The starting design is a 63-residue, three-helix minibinder that rests mainly on its first two helices against a cupin domain-containing protein from Hyphomicrobium sp.

Target sequence: MNIHDVSTLLDAMPVAHVTPDMSEGDAIDCMRVLGTFQGCLMGLVHFHGQTGWERHAGGDEMLFILEGETELTQLTPDGEIQKTARKGDVVQIPAGVWHSQRTLSPVKLMFLTVSEGSEGRATRPTGP

Starting binder: MTKEEKDKALYQRMLKRAEEYAKEWKKENPNAEITEEELTDMLLRILLPGFGGLDDKTIEKFR

In silico complex, binder last:
Amino acid sequence: MNIHDVSTLLDAMPVAHVTPDMSEGDAIDCMRVLGTFQGCLMGLVHFHGQTGWERHAGGDEMLFILEGETELTQLTPDGEIQKTARKGDVVQIPAGVWHSQRTLSPVKLMFLTVSEGSEGRATRPTGP
Amino acid sequence: MTKEEKDKALYQRMLKRAEEYAKEWKKENPNAEITEEELTDMLLRILLPGFGGLDDKTIEKFR
Repeated sequence: MNIHDVSTLLDAMPVAHVTPDMSEGDAIDCMRVLGTFQGCLMGLVHFHGQTGWERHAGGDEMLFILEGETELTQLTPDGEIQKTARKGDVVQIPAGVWHSQRTLSPVKLMFLTVSEGSEGRATRPTGP
Repeated sequence: MTKEEKDKALYQRMLKRAEEYAKEWKKENPNAEITEEELTDMLLRILLPGFGGLDDKTIEKFR
């Protein structure tokens, strides 16, 4: 049995300033891995900025927002959906859906992310 | 340099960083059930798509 004091861990993590084209070395240093959960990587990030675009064909992604506000953009066949998530919100992102974040304030979150079938783009993906 | 050569160089650079991360993580988490190799692979598959558009098929080709 493992107990993670995520609030204490996130408070010790300096804010990472994120851009859509940040290097892979900068990205790996911005996260703290807690372990796995049902095949997902379970981890923490503390960041501010604009992510690139991501999708995970292998399964749904969960974000739990512990501090801050972030605007999530999800691509749809008809355009896009934008919604804001904030402290206390759980975001469930469907498998295979292109999404990105623009933080409105520095965000502390916990993620469950499926590694299989992951894709990313610095710029808005073409197509639907 | 071809796109495949650039993609392979990116893969190898990220592999080294992910291996280093996983090695240090296992020192701090010696009883975790995930192995260094498994964590390395998960990190690659999560992070590489964002840095050159490397999908799972391309990553598997270089493994």

Helix 1 follows a target helix, pairing binder Arg13 and Arg17 with target Glu24 and Asp29, while binder Tyr21 and Trp25 hydrogen-bond to the strand backbone at target Val33. Helix 2 sets binder Met42 and Ile46 against target Leu41 and Ser115, and helix 3 reaches target Gly117. Nothing here has been assayed: the structures and all effects on binding are computed.

## Arg45 to Asn

Basically, Arg45 to Asn leaves predicted binding about where it is. Both side chains lean from helix 2 onto target Ser115, so arginine's length and charge seem dispensable in this setting. The starting design remains the running best.

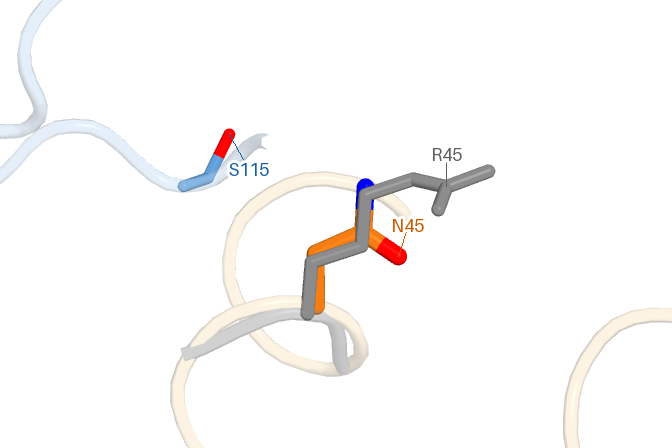
Arg45 to Asn beside target Ser115, with the old side chain gray, the new one orange and the target's residues blue. Only one of the repeated predictions is pictured each time, with dashes for its possible hydrogen bonds; a bond that most other predictions lack is treated as absent in the text.

## Glu19 to Lys

Predicted binding, given Glu19 to Lys, stays about level. Neither residue makes a lasting target contact from this spot on helix 1, which probably explains why reversing the charge matters so little. The mutation is not kept.

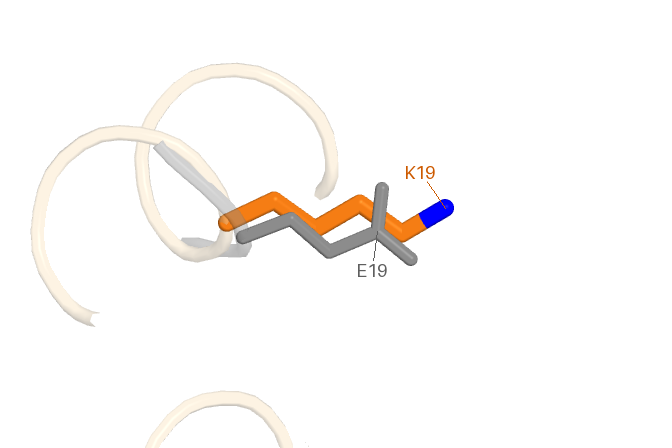
Glu19 to Lys, with no target residue near enough to draw.

## Ile34 to Leu

Should the binder carry Ile34 to Leu, its affinity is expected to hold steady. In this binder loop, isoleucine only grazes target Thr36, whereas leucine settles against target Gly35 and Thr36. Binder Met42 loses touch with target Cys40, perhaps cancelling the gain. Ile34 stays.

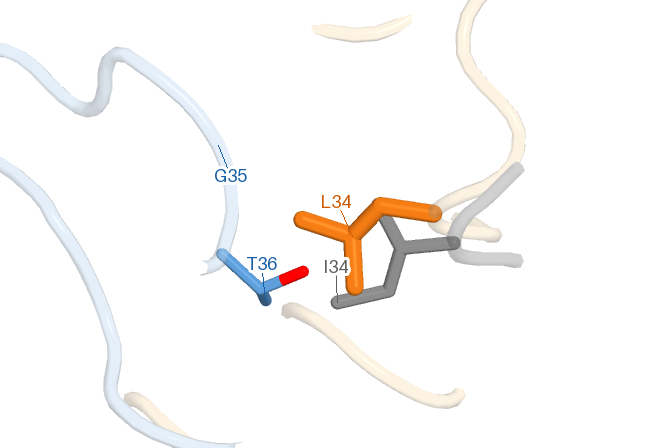
Ile34 to Leu beside target Gly35 and Thr36.

## Asp56 to Leu

Asp56 to Leu basically pushes modelled binding nowhere. On helix 3, aspartate hydrogen-bonds to the backbone of target Gly117. Leucine gives up that bond but rests against both Gly117 and Ser118 of the target, apparently an even trade. The running best is unchanged.

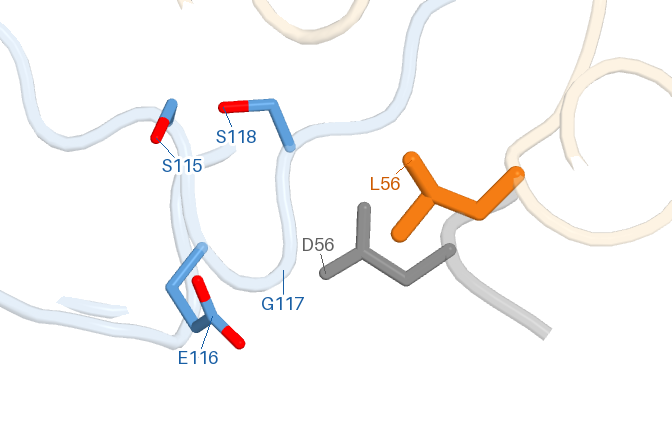
Asp56 to Leu alongside target Ser115, Glu116, Gly117 and Ser118.

## Gly50 to Lys

With Gly50 to Lys, predicted binding to the target rises. Glycine, on helix 2, only brushes target Pro20 and Gly120, while lysine reaches target Glu54 and forms a salt bridge. Supplying that acid with a positive partner is the likely benefit.

Elsewhere, binder Arg17 gains a salt bridge to target Asp26, and binder Leu43 meets target Met31. Binder Met14 leaves target Glu24, and binder Pro49 loses its backbone hydrogen bond to target Gly120. This mutant becomes the running best.

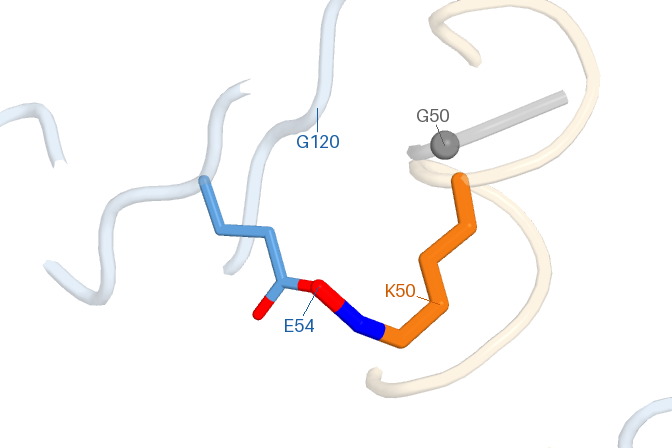
Gly50 to Lys with target Glu54 and Gly120.

## Met42 to Gln

Should the binder take on Met42 to Gln, its affinity is predicted to fall. Methionine spreads from helix 2 across target Thr36, Cys40, Leu41 and Ser115; glutamine retains only the last. The two are similar in length, so the polar amide probably suits this patch less well than a greasy thioether. Met42 stays.

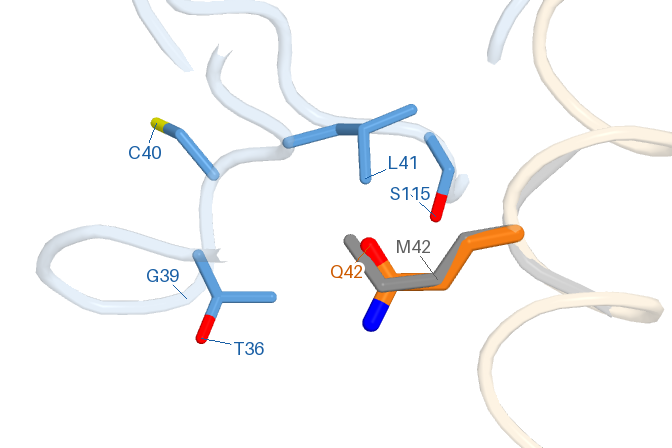
Met42 to Gln among target Thr36, Cys40, Leu41 and Ser115.

## Leu43 to Pro

Basically, Leu43 to Pro drives computed binding sharply downward. Proline keeps leucine's contact with target Met31 and even adds target Leu41, so the trouble may lie in the backbone: proline lacks the amide hydrogen a helix relies on and could distort helix 2. Binder Arg17 and Phe51 also lose target Asp26 and Ser23, respectively. The mutant is dropped.

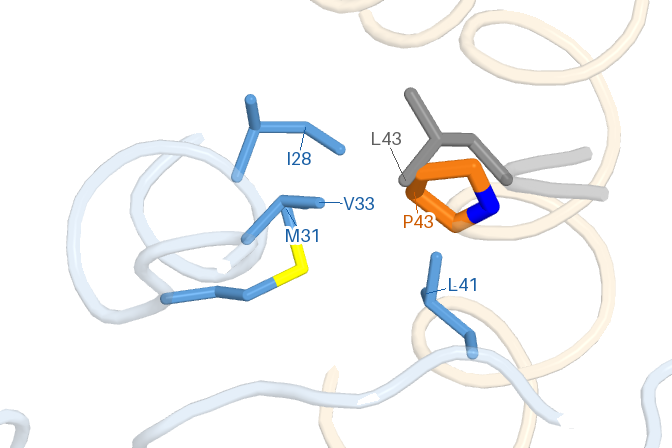
Leu43 to Pro near target Ile28, Met31, Val33 and Leu41.

## Arg45 to His

Modelled binding, given Arg45 to His, drops. Histidine lies against target Ser115 just as arginine does, and the contacts offer no explanation for the loss. Arg45 stays.

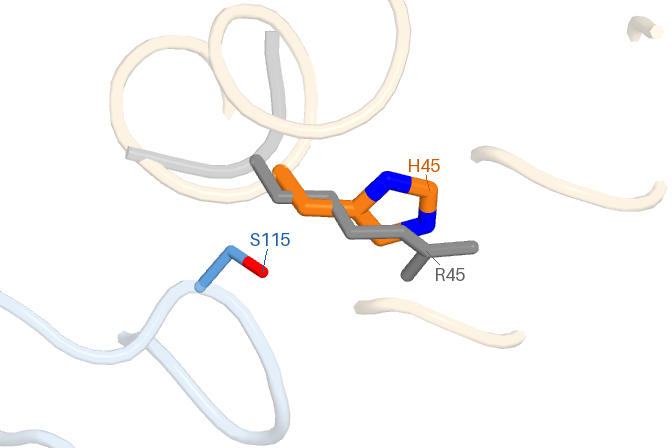
Arg45 to His beside target Ser115.

## Leu43 to Ser

If the binder carries Leu43 to Ser, its expected affinity falls. Leucine sits against target Met31, whereas little serine only skims target Met31, Val33 and Leu41. A new salt bridge from binder Lys50 to target Glu61 does not compensate. Together with proline, this suggests the position prefers a hydrophobic residue that favors a helix, and Leu43 is retained.

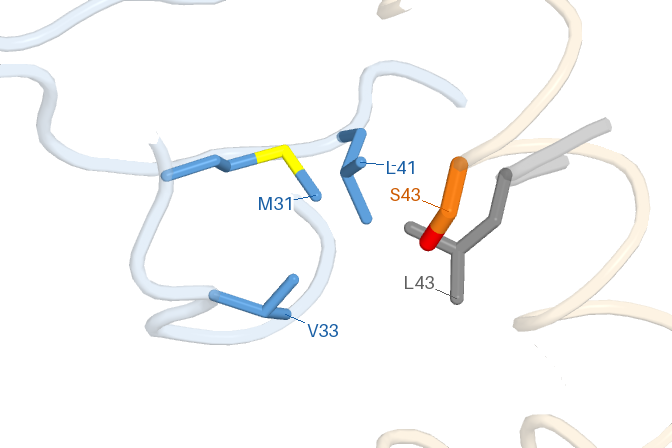
Leu43 to Ser facing target Met31, Val33 and Leu41.

## Tyr21 to Leu

Tyr21 to Leu pushes predicted binding downward. Both residues reach from helix 1 to target Ile28 and Val33, but leucine has no hydroxyl to bond with the Val33 backbone. That missing hydrogen bond is a plausible cause, although other contacts shift too, with binder Leu43 leaving target Met31. Tyr21 stays.

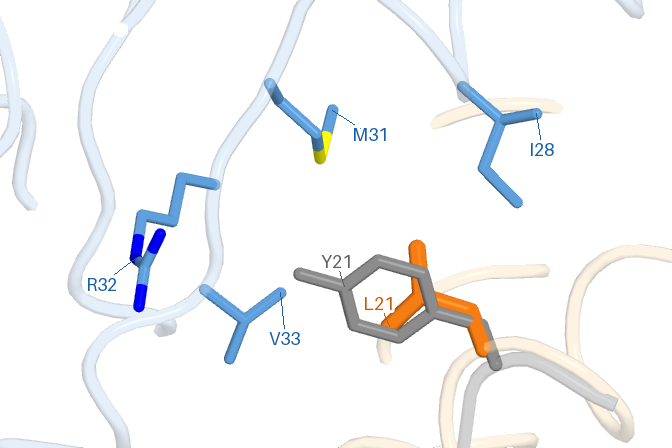
Tyr21 to Leu with target Ile28, Met31, Arg32 and Val33.

## Ile46 to Ala

Given Ile46 to Ala, computed binding weakens. Isoleucine on helix 2 covers target Leu41, Thr113 and Ser115, while alanine reaches only the serine. Trimming the side chain probably leaves a gap over the target's strands, and the mutation is set aside.

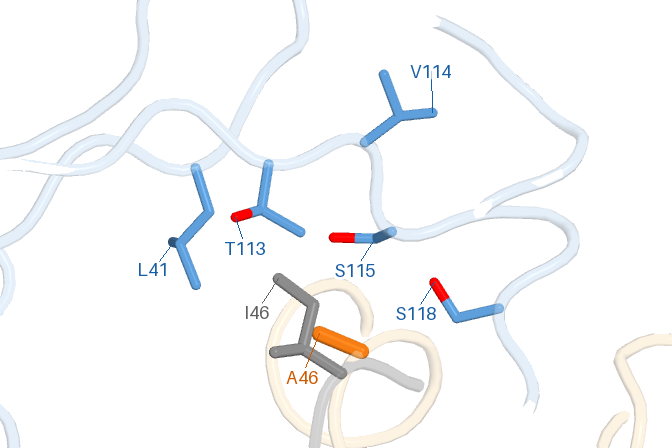
Ile46 to Ala opposite target Leu41, Thr113 and Ser115.

## Pro49 to Ala

Should the binder carry Pro49 to Ala, its affinity is predicted to rise. Proline, late in helix 2, touches target Glu119; alanine touches target Ser118 as well. Nearby, binder Arg45 gains a hydrogen bond to the backbone of target Ser118, and binder Lys50 adds a salt bridge to target Glu61 and contact with target Phe111.

Removing the rigid ring may let this stretch settle more closely, though binder Leu43 and Phe51 lose target Met31 and Ser23, respectively. The running best now carries Ala49 and Lys50.

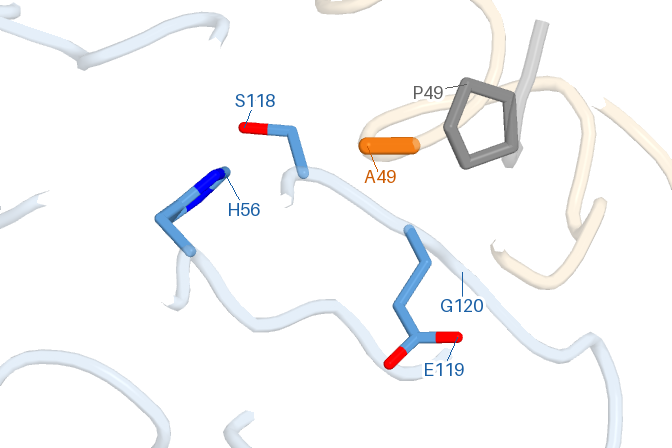
Pro49 to Ala near target His56, Ser118, Glu119 and Gly120.

## Met42 to Gln, with Ala49 present

Basically, Met42 to Gln sends predicted binding steeply downward here. Glutamine again keeps target Ser115 while giving up target Thr36, Cys40 and Leu41, and binder Lys50 also comes off target Phe111. A loss in both backgrounds strengthens the case for a nonpolar side chain, and Met42 remains.

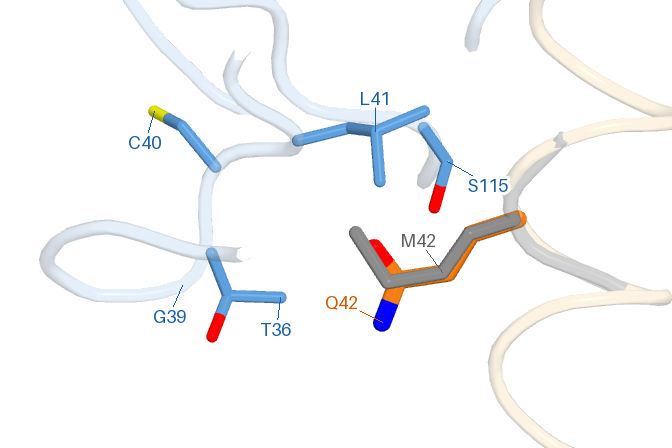
Met42 to Gln in the Ala49 binder, with target Thr36, Cys40, Leu41 and Ser115.

## Asp56 to Phe

Binding to the target, given Asp56 to Phe, is expected to drop. In the running best, aspartate rests on target Glu119 and hydrogen-bonds to it through the binder backbone. Phenylalanine preserves both and adds target Gly117, but binder Arg45 loses its bond to target Ser118. Since leucine is tolerated in the starting design, the cost may be this indirect one rather than hydrophobicity itself. Asp56 stays.

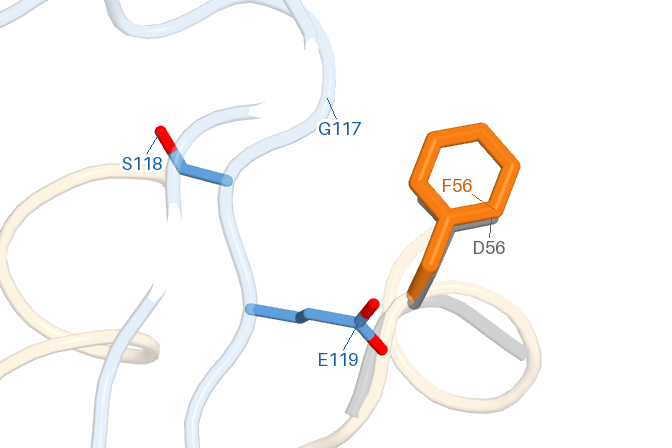
Asp56 to Phe alongside target Gly117, Ser118 and Glu119.

## Arg45 to Val

Should the binder carry Arg45 to Val, its modelled affinity will fall. Valine still touches target Ser115 but cannot replace arginine's hydrogen bond to target Ser118, and binder Asp56 ends up near the like charge of target Glu119. Both may contribute, though neither accounts for histidine's earlier loss. The running best keeps Arg45.

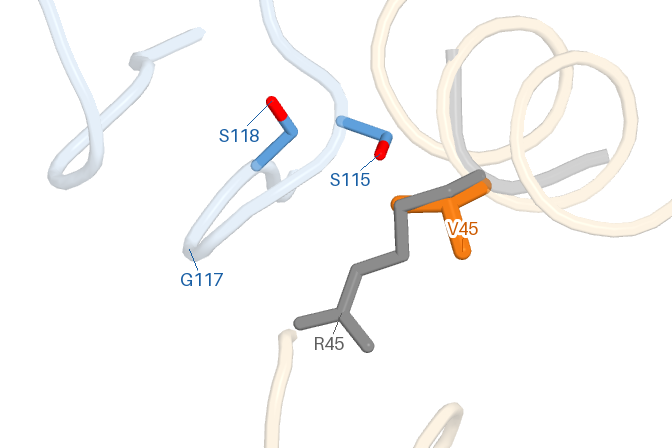
Arg45 to Val with target Ser115, Gly117 and Ser118.

## Trp25 to Met

Trp25 to Met pushes computed binding a long way down. From helix 1, methionine keeps contact with target Val33 and Gly35 and adds target Leu41, but the indole's hydrogen bond to the Val33 backbone disappears. Binder Tyr21 also loses its bond there, switching to the backbone of target Met31. Tryptophan thus seems to anchor both aromatics on this strand, and it stays.

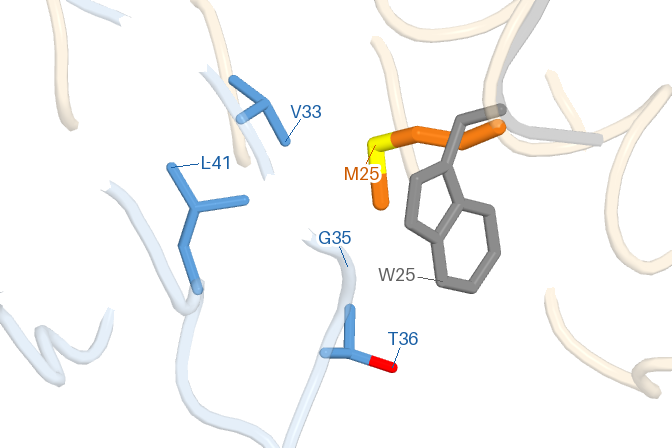
Trp25 to Met near target Val33, Gly35, Thr36 and Leu41, with the old binder laid onto the new pose.

## Ile46 to Tyr

Predicted binding, given Ile46 to Tyr, drops sharply. Tyrosine retains target Leu41 and Thr113 and trades target Ser115 for Met31, but the binder shifts position. Binder Arg45 loses its bond to target Ser118, and binder Leu47 leaves target Met31. The ring is probably too bulky for a space that alanine underfills, so Ile46 stays.

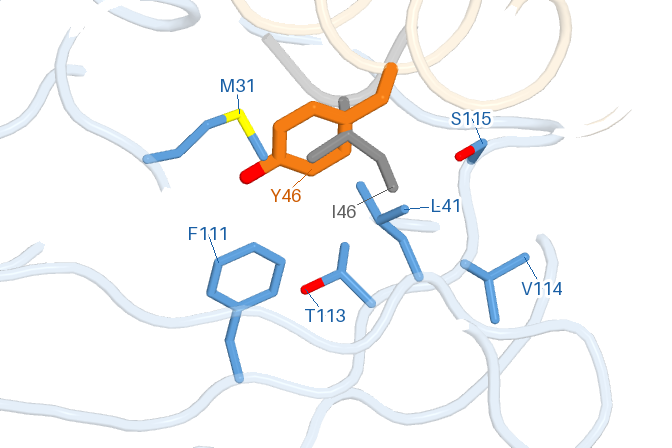
Ile46 to Tyr among target Met31, Leu41, Phe111, Thr113 and Ser115.

## What this target wants

The overall best combines Gly50 to Lys with Pro49 to Ala. It is predicted to bind far better than the starting design, with a confidently modelled interface.

Final binder: MTKEEKDKALYQRMLKRAEEYAKEWKKENPNAEITEEELTDMLLRILLAKFGGLDDKTIEKFR

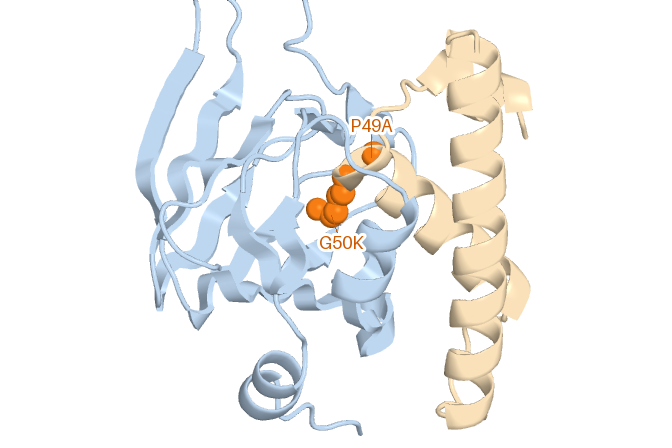
The final complex, with the target pale blue, the binder pale orange and the side chains of binder Ala49 and Lys50 as orange spheres.

On helix 1, the predictions favor aromatics that can also donate hydrogen bonds, as binder Tyr21 and Trp25 do to the backbone of target Val33. Binder Arg13 and Arg17 keep their salt bridges to target Glu24 and Asp29, though no mutant tests them.

On helix 2, they favor well-fitted hydrophobic residues: flexible Met42 and medium-sized Ile46 over target Leu41, with helix-friendly Leu43 alongside. Further on, they favor small Ala49, a long, positive Lys50 to reach target Glu54 and Glu61, and Arg45 to bond with the backbone of target Ser118.

The predictions argue against a polar amide at binder position 42, proline or serine at 43, histidine or valine at 45, a tiny or oversized residue at 46, phenylalanine at 56, and giving up the hydrogen-bonding rings at 21 and 25.